# Nanobody variants against an Aestuariivirga cytidylyltransferase

The target is a phosphocholine cytidylyltransferase family protein from Aestuariivirga.

Target sequence: MAAGRGVRMGPRGQSIPKGFIEVGGRTLVSRSLSLLAAAGIRDVTIVTGHLAENYAGLAPVPGLAVATLHNPLFAEKGSFESLRVGLGAMGGPFLLLESDIIYEPRALATVLESGHDSVILTSGPTGAGDEVYVWADDHHGVARFRGMSKQRTTHPDAPFGELVGISKISAALAHSLSIHADEAKPDSDYESAVVRAAGDTRIACLRVDDLLWGEIDDEAMLARVEAHLWPRLVALG

Starting nanobody, numbered sequentially rather than by an antibody scheme: QLQLVESGGGLVQAGGSMRLSCAASRNIAYGAVGWHRQAPGKQRELVAKIFVRLTFYADSVKGRFTISRDNTKNTVYLQMNSLKVEDTAVYYCAALPIVEDREYWGQGTQVTVSS

The predicted pose of the binder on its target:
Amino acid sequence: MAAGRGVRMGPRGQSIPKGFIEVGGRTLVSRSLSLLAAAGIRDVTIVTGHLAENYAGLAPVPGLAVATLHNPLFAEKGSFESLRVGLGAMGGPFLLLESDIIYEPRALATVLESGHDSVILTSGPTGAGDEVYVWADDHHGVARFRGMSKQRTTHPDAPFGELVGISKISAALAHSLSIHADEAKPDSDYESAVVRAAGDTRIACLRVDDLLWGEIDDEAMLARVEAHLWPRLVALG
Amino acid sequence: QLQLVESGGGLVQAGGSMRLSCAASRNIAYGAVGWHRQAPGKQRELVAKIFVRLTFYADSVKGRFTISRDNTKNTVYLQMNSLKVEDTAVYYCAALPIVEDREYWGQGTQVTVSS
């Protein structure tokens, strides 16, 4: 989803969408589109909000059809409204990605290879300071999603992992999310919607401890990604 | 820069097998790598692709061709079994590294399947 404001970015973030932040000479959204095409995805819908006109100029990616949907309420509603706008265009199943992340190809491959209908990808500890923790319960060798929160103390046990922002959404989960969208508070975020939907449908959690990925919300995070993450991504080939 | 060198092509009888290799000048373990072919007078077509552990095949080669990768040798293979005359083409290796938006191509290797 690309509907977020760049409110955590300094002056630069207020003038461009987070997905247009550049690392290594390419925007985050352009890099994600190329990886999705390489992974065999043929159709992408980008939900836009802040500075939506920037997405009109995206370069074509061979084999990939890209459409945009505008969320006019992005400033007044949480990320769940962006999800709801996207759900209106898509019935499921689909792959859900945040637009402000950079990641290695294993992130997509791990989710796409899974035989589970609905999947949330997690990593080991990042030390980023803006983590979303994910908790899961063991069900016969499968980590079943229990909840997620920015507050590590929401559950007494250790988190299963940290949310990467790449998920596989089954038709059943998409339906459950749509139902809860009609009941959602105006300021609800995507994370709270998934917690409510987990009462209705099963969601598997996957963990890749050594996953190379990062979120870019401000200039400090961009500098850290450029200094530490990007060289490691380059080394992968 | 990334250099790709194909090898293993040649002449084979219908029903036979052949293995193509694509050696990369540097690590491509997490990039996308594919095999394409172009028969005389026809458009180039994707034959097989590997992305991390995900594999994709053209319908015309499913069950007969297998793509694989050896990351210790920076090499991608195309195992071609039950070859048909229709498989005659120049086969090209193509790779998209994870940090670039530029696709690299080899020079191609001829595969000729005789009846």

Every structure and outcome here comes from computational prediction, and none has been measured in an assay.

## CDR2 and CDR1 along a target helix

The variant p.Leu54Phe is predicted to bind far worse than the starting nanobody, which remains the parent sequence. Leu54, in the binder's CDR2 loop, rests against Ala109, Leu112 and Glu113 on a target helix. With phenylalanine, the nanobody cannot be placed reliably, so there are no new contacts to read. A plausible inference is that the larger, rigid ring does not fit where leucine does.

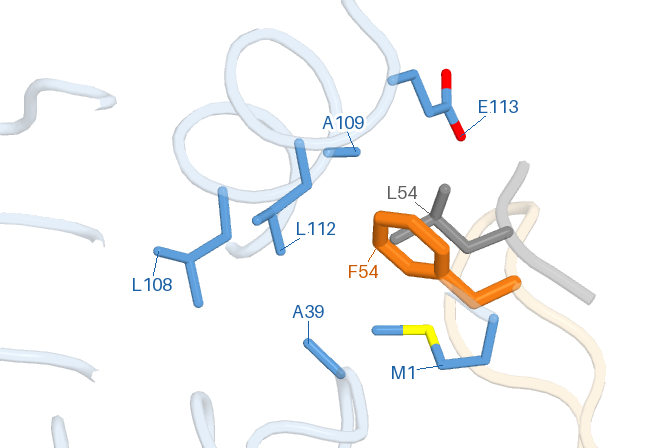
The p.Leu54Phe change, with the old side chain in gray, the new one in orange, and target residues including Ala109, Leu112 and Glu113 in blue. Dashes in these pictures mark polar contacts in a single prediction; the discussion ignores those that don't recur across predictions.

Also in CDR2, p.Val52Leu is expected to hurt and is set aside. Both side chains lie against target Pro105, Arg106 and Ala109, but elsewhere binder Phe51 loses target Leu108, and binder Ile98 no longer nestles against target Gly237. Leucine's extra carbon may hold the surrounding surfaces a little apart.

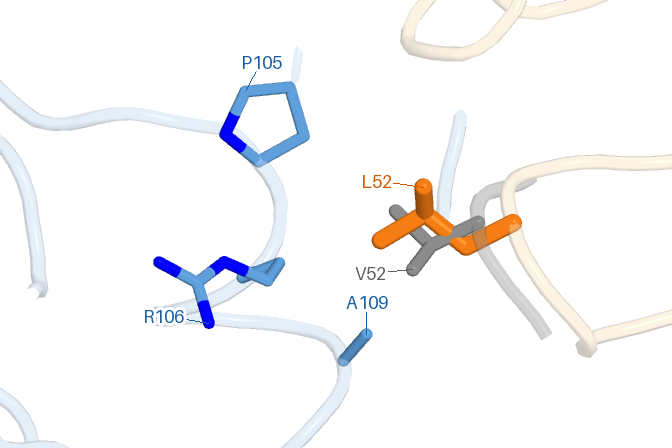
The p.Val52Leu change beside target Pro105, Arg106 and Ala109.

In CDR1, p.Tyr30Leu leaves predicted affinity about the same, and the parent sequence keeps tyrosine. The ring spans target Pro105, Arg106 and Leu236, whereas leucine reaches only Leu236. The broader contact apparently adds little, a reminder that visible contacts differ in worth.

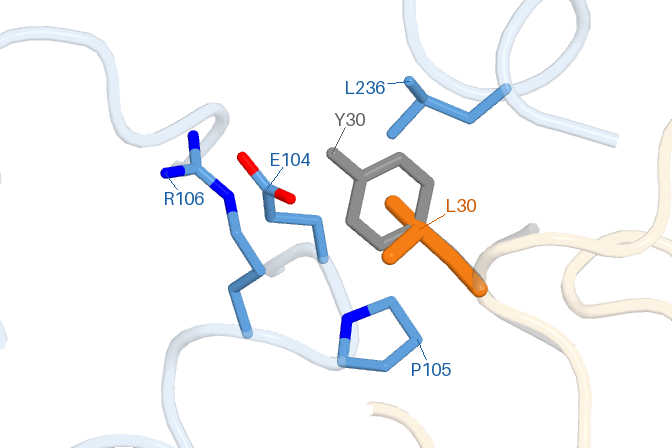
The p.Tyr30Leu change with target Glu104, Pro105, Arg106 and Leu236.

## CDR3 at the target's C-terminus, and the neighboring helix

The CDR3 change p.Ile98Phe is predicted to boost binding and enters the parent sequence. Isoleucine touches target Pro105, Leu236 and Gly237, and its backbone hydrogen-bonds to target Arg31 and Gly237. Phenylalanine keeps Pro105 and the backbone bond to Gly237, trading the rest for target Leu35 and Leu233.

The ring may gain by covering these nonpolar side chains, which belong to different helices. The predicted benefit comes even though binder Phe51 loses target Leu108 and binder Val99 loses target Leu233.

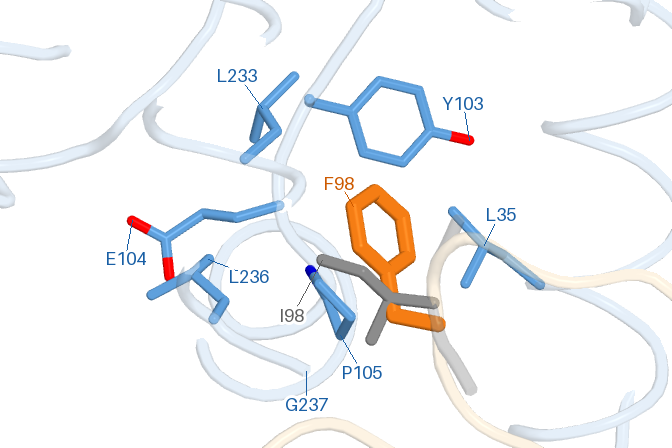
The p.Ile98Phe change among target Leu35, Pro105, Leu233, Leu236 and Gly237.

With p.Leu54Tyr, predicted affinity is far lower, so leucine stays. In this parent sequence it sits against target Leu112 and Glu113, while the tyrosine variant yields no trustworthy arrangement of the complex. Aromatic rings with and without a hydroxyl fare alike, which points to size or shape as the likely problem.

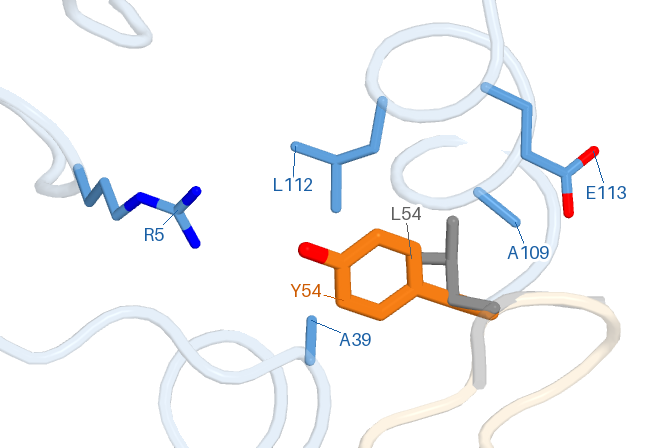
The p.Leu54Tyr change near target Ala39, Ala109, Leu112 and Glu113.

Next door in CDR2, p.Arg53Ser has an essentially neutral predicted effect and is not kept. Arginine lies along target Glu113 and forms a salt bridge with it, which serine replaces with a hydrogen bond. Binder Leu54 gains target Ala109, while binder Phe98 loses its backbone bond to target Gly237. Salt bridges compete with hydration, which may explain why a neutral donor serves about as well.

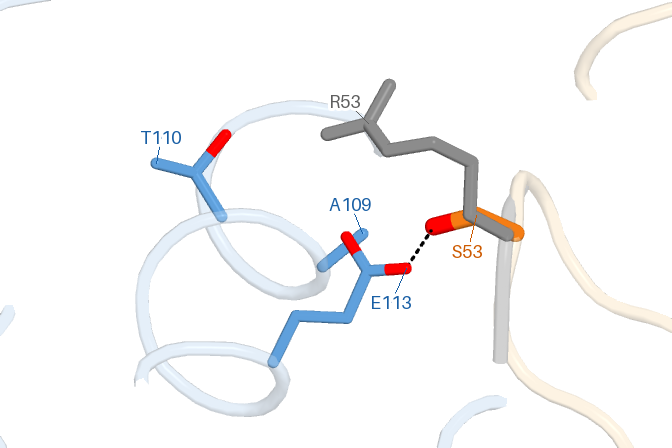
The p.Arg53Ser change with target Ala109, Thr110 and Glu113.

The variant p.Tyr30Val is predicted to bind about as well as the parent sequence, which stays as it is. Valine retains target Pro105 and Leu236 and exchanges Arg106 for Gly237. Elsewhere, binder Leu54 picks up target Ala109, and binder Arg53 lies less snugly against target Glu113. Together with the leucine variant, this suggests that position 30 does not need an aromatic ring.

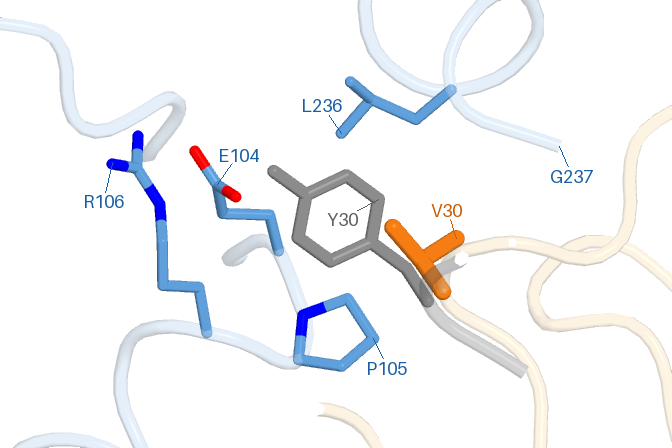
The p.Tyr30Val change beside target Pro105, Arg106, Leu236 and Gly237.

Back in CDR3, p.Phe98Asn is expected to help and is carried forward. The ring's contacts with target Leu35, Pro105 and Leu233 disappear. Asparagine instead settles against target Gly237 and hydrogen-bonds to its backbone through the side chain, where phenylalanine uses its own main chain.

The neighbors adjust too. Binder Val99 leaves target Trp230 and Val234 for Ser34 and a backbone hydrogen bond to Arg26, binder Leu54 gains target Ala109, and binder Phe51 loses target Leu35. Since both phenylalanine and asparagine rank above isoleucine, neither size nor polarity alone explains the order. The site seems to offer alternatives: covering nonpolar surface or, more favorably, bonding to the end of the target chain.

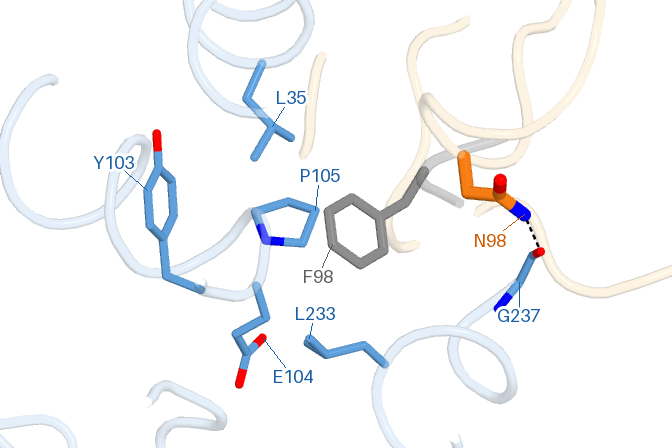
The p.Phe98Asn change among target Leu35, Pro105, Leu233 and Gly237.

The adjacent change p.Pro97Ile makes no appreciable difference to predicted binding, and proline is retained. Either residue only grazes target Gly237. Binder Asn98 trades its side-chain bond to Gly237 for hydrogen bonds with target Arg26 and Arg31, binder Val99 loses target Arg26 and Ser34, and binder Phe51 regains target Leu35. These gains and losses may roughly cancel.

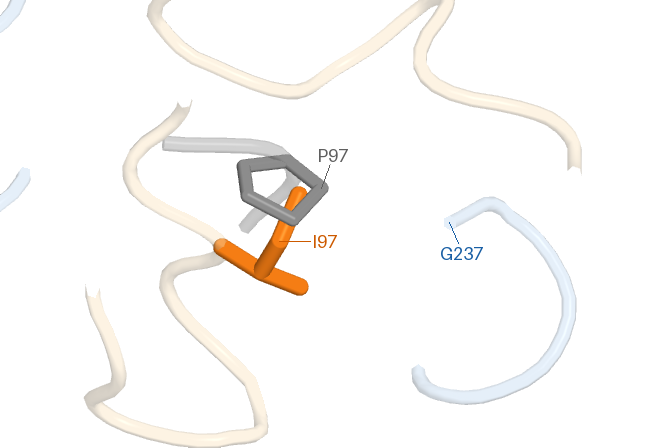
The p.Pro97Ile change next to target Gly237.

## The polar side chains of CDR2

For p.Lys49Phe, the predicted effect is negative, and the parent sequence keeps lysine. Its amino group donates a hydrogen bond to the backbone of target Ala38, near the end of a helix, where carbonyl oxygens often lack partners. Phenylalanine cannot supply that bond and leans on target Ala39 instead.

The nanobody also shifts on the target. Binder Asn27, Gly31 and Ala32 gain contacts with target Ala235, Gly237 and Ala38, respectively, but binder Phe56 loses target Ala39 and Gly40, and binder Val99 loses its bond to target Arg26. Both the missing lysine bond and the displacement could contribute.

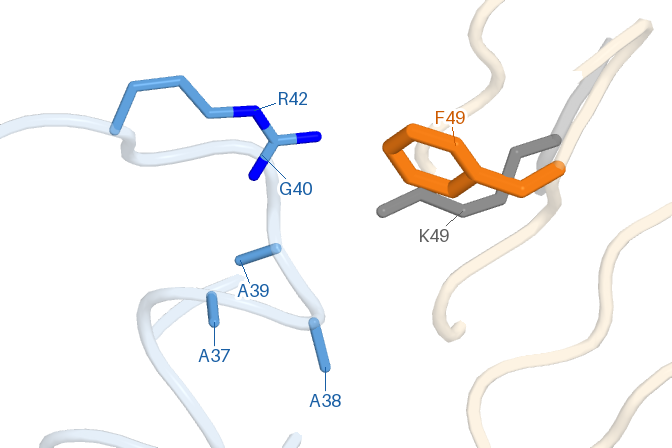
The p.Lys49Phe change with target Ala37, Ala38, Ala39 and Gly40.

Made in the parent sequence that carries Asn98, p.Arg53Ser leaves predicted affinity essentially level and is not adopted. A hydrogen bond to target Glu113 again replaces arginine's salt bridge and close packing, this time with no other contacts altered. Tolerance of serine therefore holds with either phenylalanine or asparagine at binder position 98.

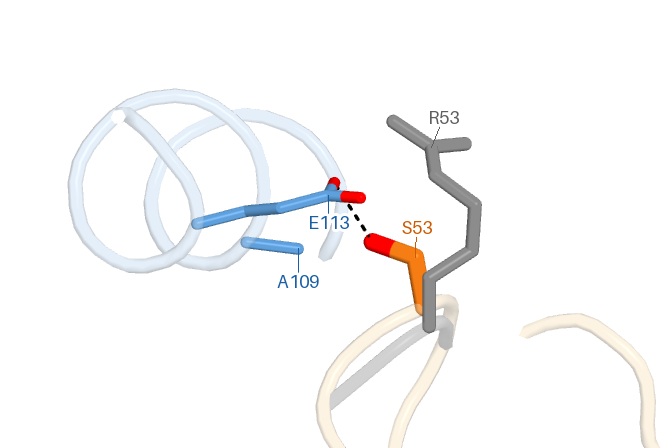
The p.Arg53Ser change facing target Ala109 and Glu113.

The variant p.Arg53Thr is expected neither to help nor to hurt, so arginine remains. Threonine's hydroxyl, like serine's, offers target Glu113 a hydrogen bond in place of the salt bridge. A positive charge appears optional here, although these variants do not test whether a donor is required at all.

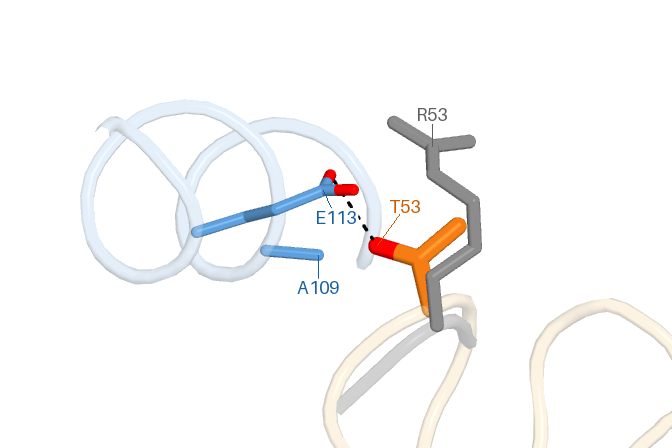
The p.Arg53Thr change facing target Ala109 and Glu113.

## Around the target's C-terminus and its Arg26 to Ala38 stretch

In CDR1, p.Gly31Ala is predicted to bind better and becomes the parent sequence. Glycine has no persistent contact with the target, and alanine merely brushes target Gly237. Around it, however, hydrogen bonds to the target backbone appear: from binder Asn27 to Ala235, from the main chain of binder Tyr30 to Leu236, and from binder Lys49 to Ala37.

In exchange, binder Leu54 and Asn98 lose their close packing with target Glu113 and Gly237, respectively, and binder Val99 loses its bond to target Arg26. Alanine allows fewer backbone conformations than glycine, so the benefit may be indirect, with CDR1 steadied in a shape that suits the target.

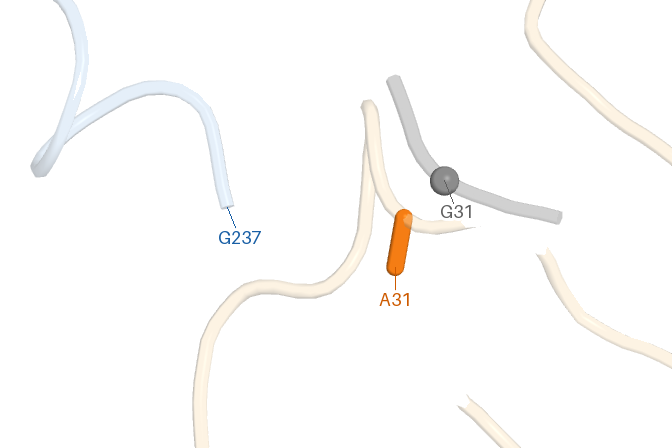
The p.Gly31Ala change next to target Gly237.

The CDR3 change p.Glu100Leu is predicted to diminish binding and is dropped. Glutamate makes only glancing contact with target Ser34, while leucine's backbone hydrogen-bonds to target Arg26, so the contacts do not explain the result. Losing a negative charge near that arginine, or exposing a nonpolar side chain to water, could be responsible.

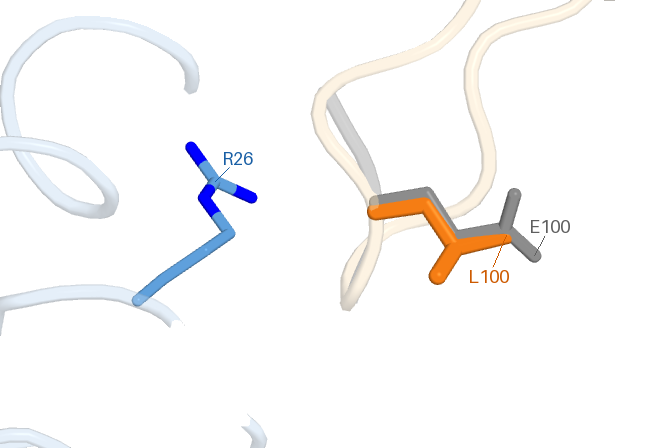
The p.Glu100Leu change near target Arg26.

In CDR1, p.Ala32Trp is expected to hurt greatly, and alanine stays. The small methyl group just reaches target Ala38. Tryptophan presses against that residue, and binder Asn98 regains its packing with target Gly237. These added contacts do not account for so large a decline, but the bulky indole may strain the nanobody's own loops.

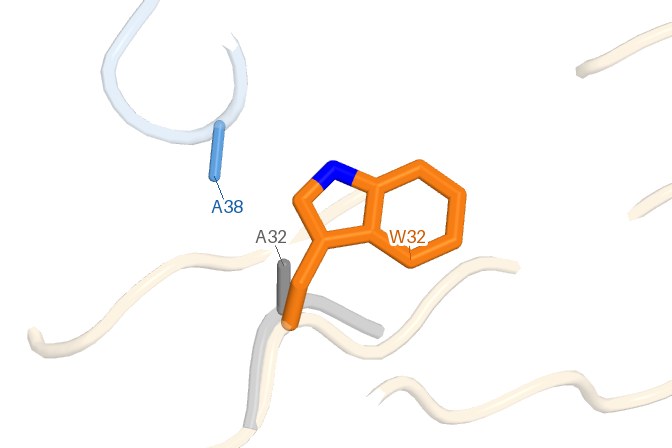
The p.Ala32Trp change beside target Ala38.

With p.Lys49Val in CDR2, predicted affinity is lower, and the change is not kept. Lysine in this parent sequence hydrogen-bonds to the backbones of target Ala37 and Ala38, whereas valine scarcely reaches Ala38. A large and a small nonpolar replacement both fall short, suggesting that the position benefits from a long side chain tipped with a hydrogen-bond donor.

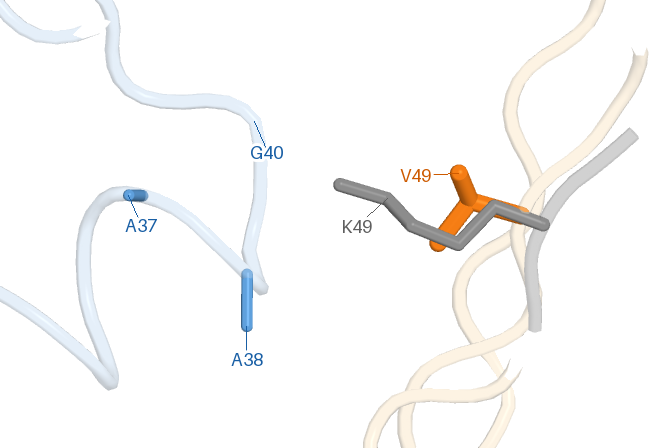
The p.Lys49Val change with target Ala37, Ala38 and Gly40.

## The whole interface

The best design overall carries p.Gly31Ala + p.Ile98Asn, with position 98 reached by way of phenylalanine. It is predicted to bind far better than the starting nanobody, and its interface is modelled with confidence.

Final sequence: QLQLVESGGGLVQAGGSMRLSCAASRNIAYAAVGWHRQAPGKQRELVAKIFVRLTFYADSVKGRFTISRDNTKNTVYLQMNSLKVEDTAVYYCAALPNVEDREYWGQGTQVTVSS

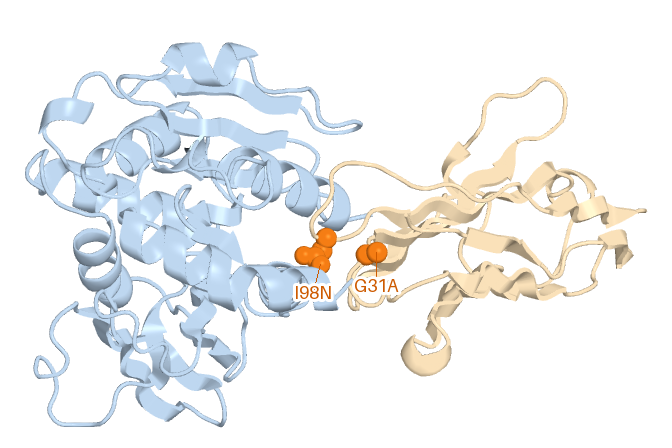
The final complex, with the target in pale blue, the binder in pale orange, and the side chains that differ from the start as orange spheres.

The predictions favor a closely fitted nonpolar face on CDR2. In the final complex, binder Phe51 bridges target Leu35, Ala38, Ala39 and Pro105, and binder Phe56 covers target Ala39 and Gly40, though neither is varied here. Valine is preferred to leucine at binder position 52, and leucine to aromatic rings at 54. Alongside them, the predictions favor lysine at 49 for the backbone of target Ala37 and Ala38, and accept arginine, serine or threonine at 53 opposite target Glu113.

At the target's C-terminus, the predictions favor hydrogen bonds to the backbone. In the final model, binder Asn98 bonds to the main chain of target Leu233 and Gly237, as well as to Arg31, while binder Asn27 and Tyr30 bond to the main chain of target Leu236. Alanine is preferred to glycine at binder position 31, and position 30 tolerates tyrosine, leucine or valine. In this model, binder Val99 rests on target Trp230, Leu233 and Val234, and binder Asp101 on target Arg26.

The changes to avoid, on these predictions, are above all phenylalanine or tyrosine at binder position 54 and tryptophan at 32, followed by extra length at 52 and nonpolar replacements for Lys49 or Glu100.